# Binder design against a Nisaea Tat pathway signal sequence domain protein

Target sequence: MRFRRFPWTALAALTAIVLPLSAESADLADKRLLIELNKVEPAGADCRTTWVLNNATGMDLARLKLDLVAFDADGVVARRVGPELGPIKHEHTRVKLFDLKSIECGNVGRMLMNGVLACEIDGAEAVAPELCADSLETASRTDVPFTQ

Starting binder: GVKLPSDEAIKFASAAYDVYEKLKKLGGEDMLKGMLTIDVNNDPEEAEKIYNDMLEAIDKIVEDPEEAEEMKEELRKYYEKYKKEEEEQ

This is the structural model for those sequences.
Amino acid sequence: MRFRRFPWTALAALTAIVLPLSAESADLADKRLLIELNKVEPAGADCRTTWVLNNATGMDLARLKLDLVAFDADGVVARRVGPELGPIKHEHTRVKLFDLKSIECGNVGRMLMNGVLACEIDGAEAVAPELCADSLETASRTDVPFTQ
Amino acid sequence: GVKLPSDEAIKFASAAYDVYEKLKKLGGEDMLKGMLTIDVNNDPEEAEKIYNDMLEAIDKIVEDPEEAEEMKEELRKYYEKYKKEEEEQ
């Protein structure tokens, strides 16, 4: 048996497989905008709603205007509102309150996020409502469902 | 991740909204800059500014000093609970 020292100067053509990690790194979890119906409570003849907004998209939103539809307990459209929820900085949580007029909370059957009416990103030249809608997640901590 | 608001933060936001609505009815809307949105979880300095601005607005808009003091005491109760909860985190 002979010991032979192997020359460590092997020229390997290191074709590094450069994976386009940016495409995989842009996974759906990195772009979340959470809108949660957190509380409903009586306010005279109205139903006061409390909303928690959590911006985990990595971008500062200058505007976020939603088209929200409230259905009554019989499933009939009872109210439709277009609240402005912005601005919302990235990694911030906002708490918003507004009243559904002339409907008791017990008669609000569910809330629908029907669409995004406006979405503006700070420092962006163009804003497409569809991009914000694709990043938007809905939740409810109440007996009133909030879905898309 | 982003920190979700505590129950005390939500209660303070609700109490602030009650005060905001009362002051708006009294014609004080111009003094209520930034009161519709409360960022109490991620920026305690902003929450404190909102609280102090609301105390000042109550004193300026509410003519009856006993009513003004009752409104401020109610708001202070919720703010103190929120602040205590934030300090424990």

All structures and binding outcomes described here come from computational prediction, not from experiment.

## The first helix and the N-terminal loop

Round 1 tries Y17L+D39E+N42Q, which is a poorer predicted binder than the starting design. In the starting binder, Tyr17 on the first helix lies against target Arg48, Leu97 and Phe98, while Asp39 and Asn42 both meet target His92. The variant cannot be placed reliably, so the damage may come from the lost ring, the longer polar side chains, or both.

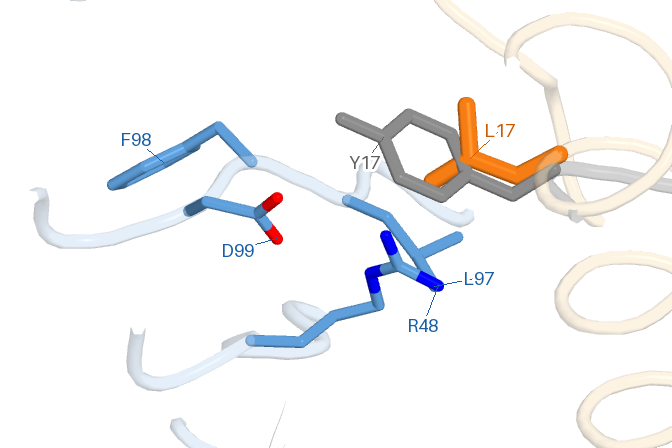
Y17L overlaid on the earlier pose by target Arg48, Leu97 and Phe98, with the old side chain gray, the new one orange and target residues blue. Only one of the repeated predictions is pictured each time, with dashes for its possible hydrogen bonds; a bond that most other predictions lack is treated as absent in the text.

In round 2, V2R+E21K comes out ahead in the prediction and becomes the running best. Binder Arg2 keeps valine's contact with target Asn54, adds Leu34 and forms a salt bridge with Glu137. Binder Lys21 pairs with target Asp99, despite Lys101 nearby, whereas glutamate only grazed Arg48. Either new charge pair could contribute.

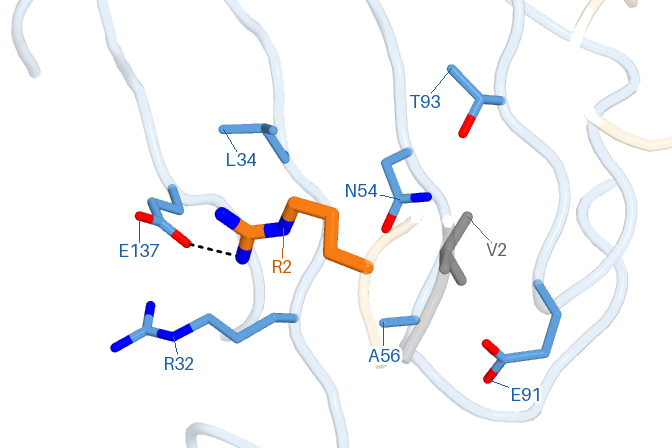
V2R with target Leu34, Asn54 and Glu137.

Round 3, L4K+A13S+D39W, is predicted to destabilize the complex severely, leaving no dependable pose. Binder Leu4 was peripheral, but Ala13 rested on target Val95, and Asp39 bonded to target His92 and Arg94. Tryptophan cannot supply that charge, and serine makes a nonpolar contact polar.

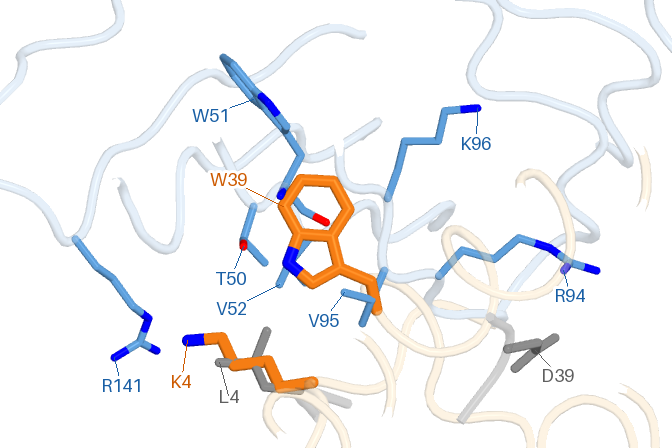
D39W and L4K overlaid on the earlier pose, near target Val52, Arg94 and Arg141.

Round 4 brings Y17F+D18T+L36N, which is favored by the calculation and carried forward. Binder Phe17 keeps tyrosine's packing against target Arg48 and Leu97 through Asp99, losing the hydrogen bond to the Asp99 backbone, so the hydroxyl appears dispensable. Binder Thr18 hydrogen-bonds to Arg48 in place of a salt bridge, and Asn36 only brushes target Lys96, on which leucine packed. These contacts do not explain the gain.

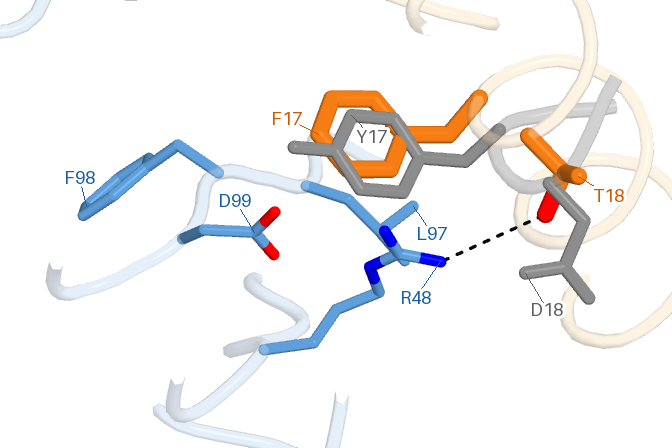
Y17F and D18T with target Arg48, Leu97, Phe98 and Asp99.

In round 5, R2K+S14N falls far behind in the prediction, with no trustworthy placement. Binder Arg2 had reached target Leu34, Asn54, Glu137 and the Lys31 backbone, while Ser14 hardly met the target. Lysine keeps the charge, so the cause may be arginine's lost shape or the larger residue at 14.

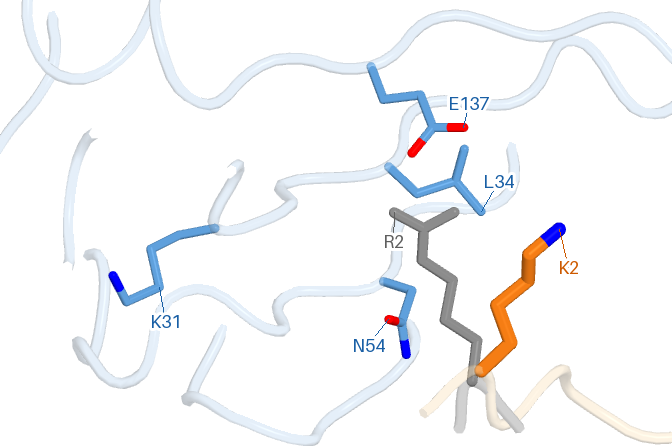
R2K with target Lys31, Leu34, Asn54 and Glu137.

Round 6, P5A+A13P+K21E, is strongly disfavored by the calculation, and the binder shifts. Binder Ala5 retains little of proline's packing on target Val52, Thr93 and Val95. Binder Pro13 still meets Val95 but probably strains its helix, and Glu21 puts like charge beside target Asp99.

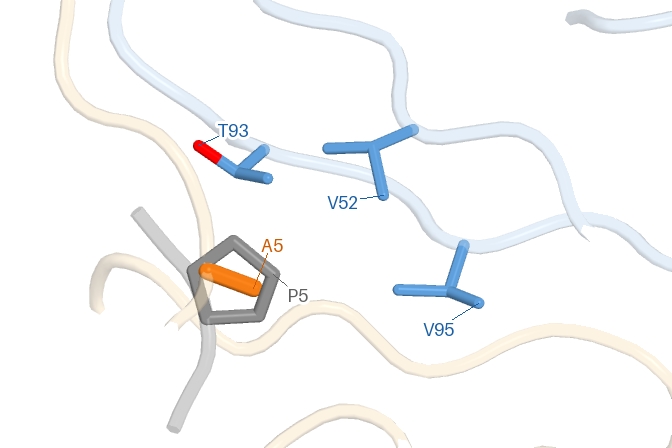
P5A with target Val52, Thr93 and Val95.

## The paired strand and the helix beside it

Round 7 tries T37S+I38V, a much better predicted binder and the new running best. Binder Ser37 still lies against target Arg94 and Lys96, but its hydrogen bond moves from Lys96 to Arg94. Binder Val38 keeps the backbone pairing with target Val95, and Val40 gains backbone pairing and packing with target Thr93. The smaller side chains may let the strands fit together more fully. That apparently outweighs losing the salt bridges from binder Arg2 to target Glu137 and from binder Glu46 to target Arg94.

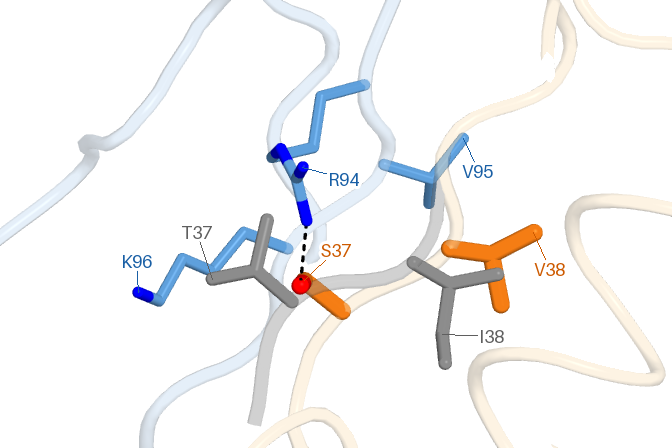
T37S and I38V with target Arg94, Val95 and Lys96.

In round 8, F17M+K21R is predicted to be very damaging, and no credible pose emerges. Methionine replaces the flat binder ring that covered target Arg48 and Leu97 through Asp99. Arginine could in principle keep binder Lys21's pairing with Asp99, which makes the ring the likelier cause, though this is not isolated.

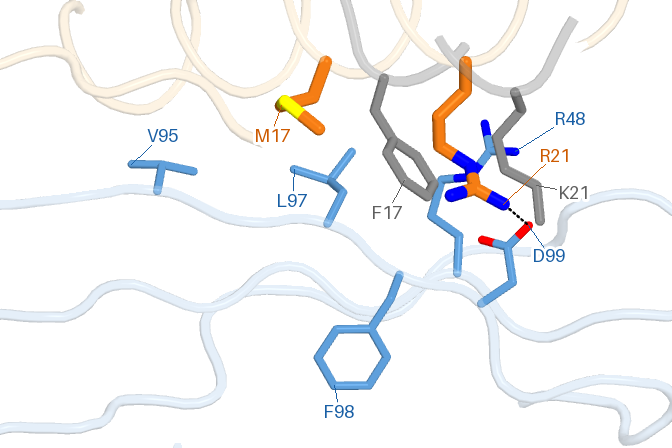
K21R and F17M with target Arg48, Leu97, Phe98 and Asp99.

Round 9, A13Y+F17L, comes out far behind in the prediction. Binder Tyr13 leaves alanine's place on target Val95 and only skims Leu97, while binder Leu17 keeps target Arg48 and Leu97 but loses Phe98 and Asp99. The binder moves, giving up contacts with target Val52, Thr93 and Arg94. Tyrosine may simply be too bulky here.

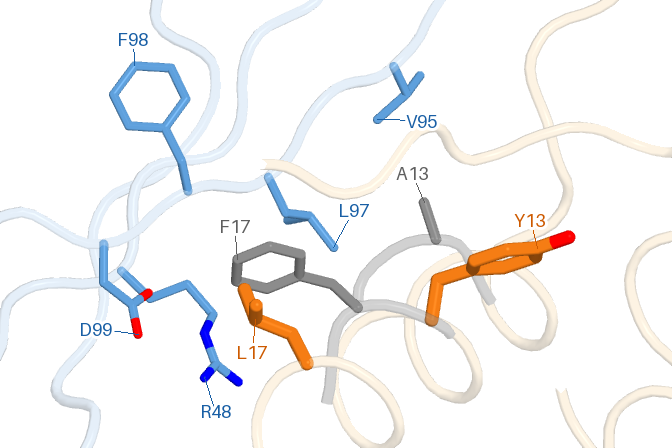
F17L and A13Y with target Arg48, Val95, Leu97 and Phe98.

Round 10's K3R+S14K is a much poorer predicted binder. Binder Arg3 keeps the backbone hydrogen bond to target Thr93 and adds one to Asn54. Unlike the barely engaged serine, binder Lys14 pairs with target Glu41, but it also approaches target Lys39, and binder Thr18 loses its bond to target Arg48. Repulsion or crowding may outweigh the additions.

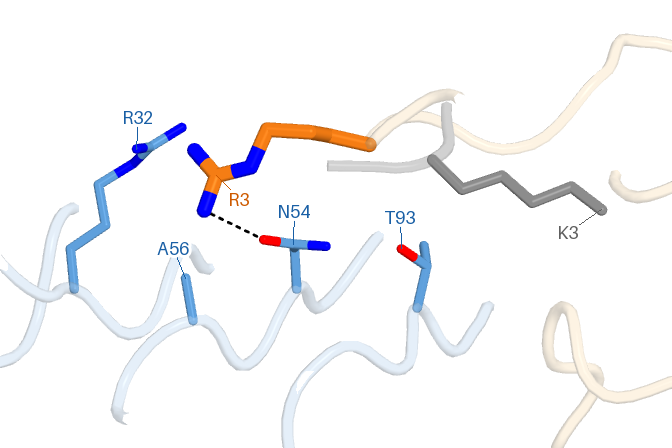
K3R with target Asn54 and Thr93.

In round 11, I10L+A13S+N36E is predicted to destabilize the complex greatly, and its placement is uncertain. Binder Ile10 and Asn36 had only glancing contacts, whereas Ala13 sat on target Val95. Serine at 13 features in a loss again, as in round 3, but its role cannot be separated from the others.

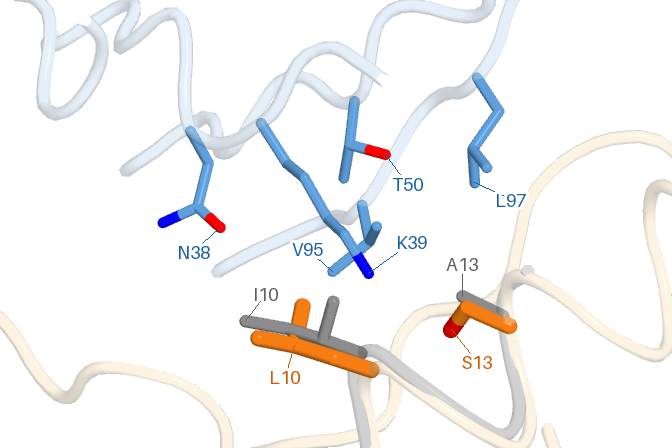
I10L and A13S with target Asn38, Thr50 and Val95.

## The loop, helix and strand together

Round 12, R2H+K3L+T18Q, is heavily disfavored by the calculation. The binder's N-terminal loop seems to slip by one residue: His2 takes over the backbone bond to target Thr93, and Leu3 the packing on target Leu34 and Asn54. Binder Gln18 lacks threonine's hydrogen bond to target Arg48, and binder Asp39 loses its salt bridge with target Arg94.

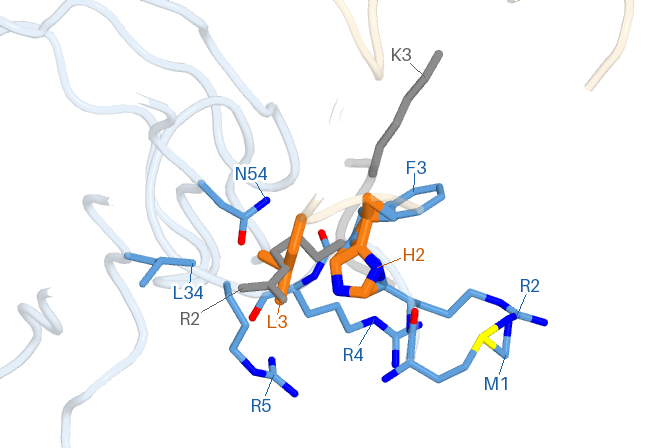
R2H and K3L with target Leu34, Asn54 and the target's N-terminal residues.

In round 13, A15P+K21F is predicted to be highly damaging. Binder position 15 makes no lasting target contact with either residue, but proline probably distorts the helix. Binder Phe21 trades the salt bridge with target Asp99 for packing on Arg48 and Leu97. The pose changes, and binder Phe17 leaves target Arg48 and Phe98 for Val95.

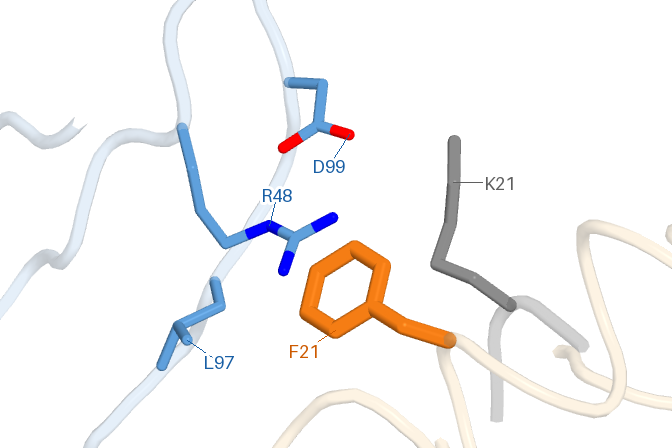
K21F with target Arg48, Leu97 and Asp99.

Round 14 tries P5A+D39A, which ends far behind in the prediction and has no reliable pose. Both mutations remove interface side chains: binder Pro5 covered target Val52 and Val95, and binder Asp39 hydrogen-bonded to target His92 and paired with Arg94. Either loss could be responsible.

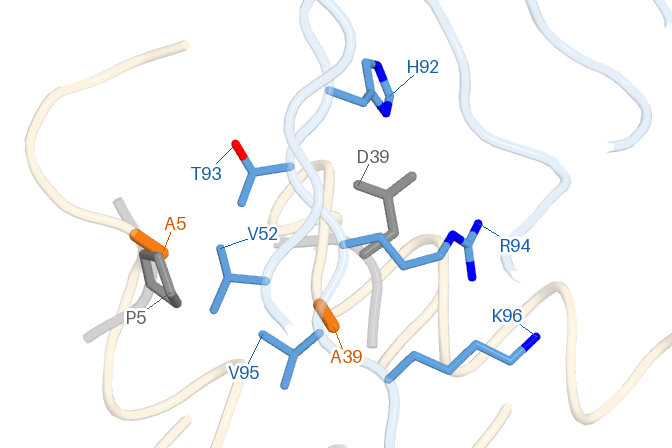
P5A and D39A overlaid on the earlier pose, with target Val52, His92, Arg94 and Val95.

Round 15's S14D+V38S is a far poorer predicted binder. Binder Asp14 gains a salt bridge with target Arg48 and packing on Leu97, but sits near acidic Glu41. Binder Ser38 loses the backbone pairing with target Val95, and binder Val40 loses its pairing with Thr93. Serine suits a strand less than valine does, which may explain the separation.

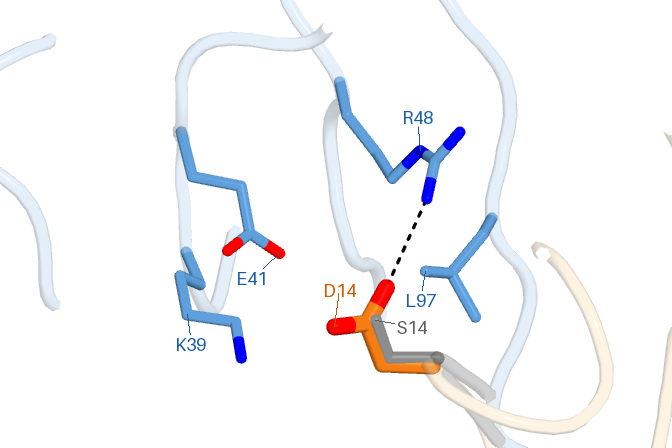
S14D with target Lys39, Glu41, Arg48 and Leu97.

In round 16, R2I+F17N is predicted to destabilize the complex sharply, with no convincing pose. Isoleucine shortens the binder side chain lying on target Leu34 and Asn54. Small, polar asparagine is unlikely to replace the binder's ring against target Leu97 and Phe98.

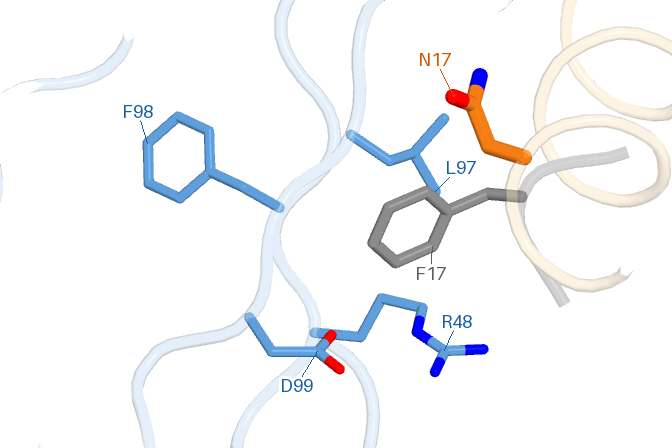
F17N overlaid on the earlier pose, with target Arg48, Leu97, Phe98 and Asp99.

## The interface as a whole

The best design is that of round 7, carrying V2R+Y17F+D18T+E21K+L36N+T37S+I38V. It is a far better predicted binder than the start, with a confidently modelled interface.

Final binder: GRKLPSDEAIKFASAAFTVYKKLKKLGGEDMLKGMNSVDVNNDPEEAEKIYNDMLEAIDKIVEDPEEAEEMKEELRKYYEKYKKEEEEQ

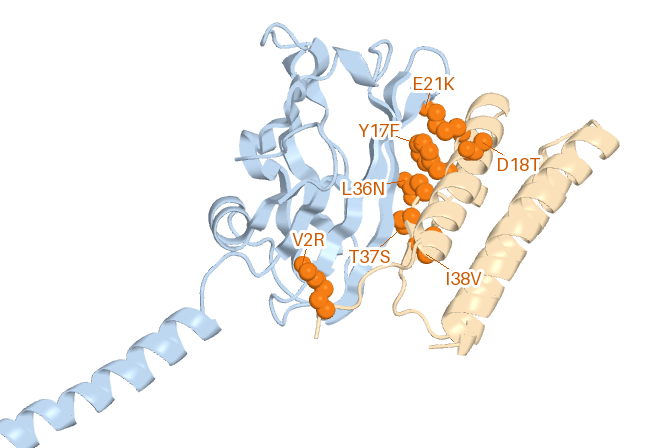
The whole final complex, with the target pale blue, the binder pale orange and side chains that differ from the start as orange spheres.

Every round changes several residues, so single-position preferences are inferences. The predictions favor a binder strand that pairs with the backbone of target Thr93 and Val95. That strand does best with small, polar Ser37 by target Arg94, compact, branched Val38, and acidic Asp39 meeting target His92 and Arg94.

On the binder's first helix, they favor an aromatic ring at 17 over target Arg48, Leu97 and Phe98, small Ala13 against target Val95, Thr18 bonded to target Arg48, and Lys21 facing target Asp99. In the binder's N-terminal loop, they favor Arg2 along target Leu34 and Asn54, the Lys3 backbone against target Thr93, and Pro5 on target Val52 and Val95.

The calculations argue against prolines in the first helix, nonaromatic residues at binder position 17, larger or charged residues at 14, serine at 38, and replacing Ala13 or Asp39. Above all, they disfavor gaining a salt bridge at the expense of the strand pairing.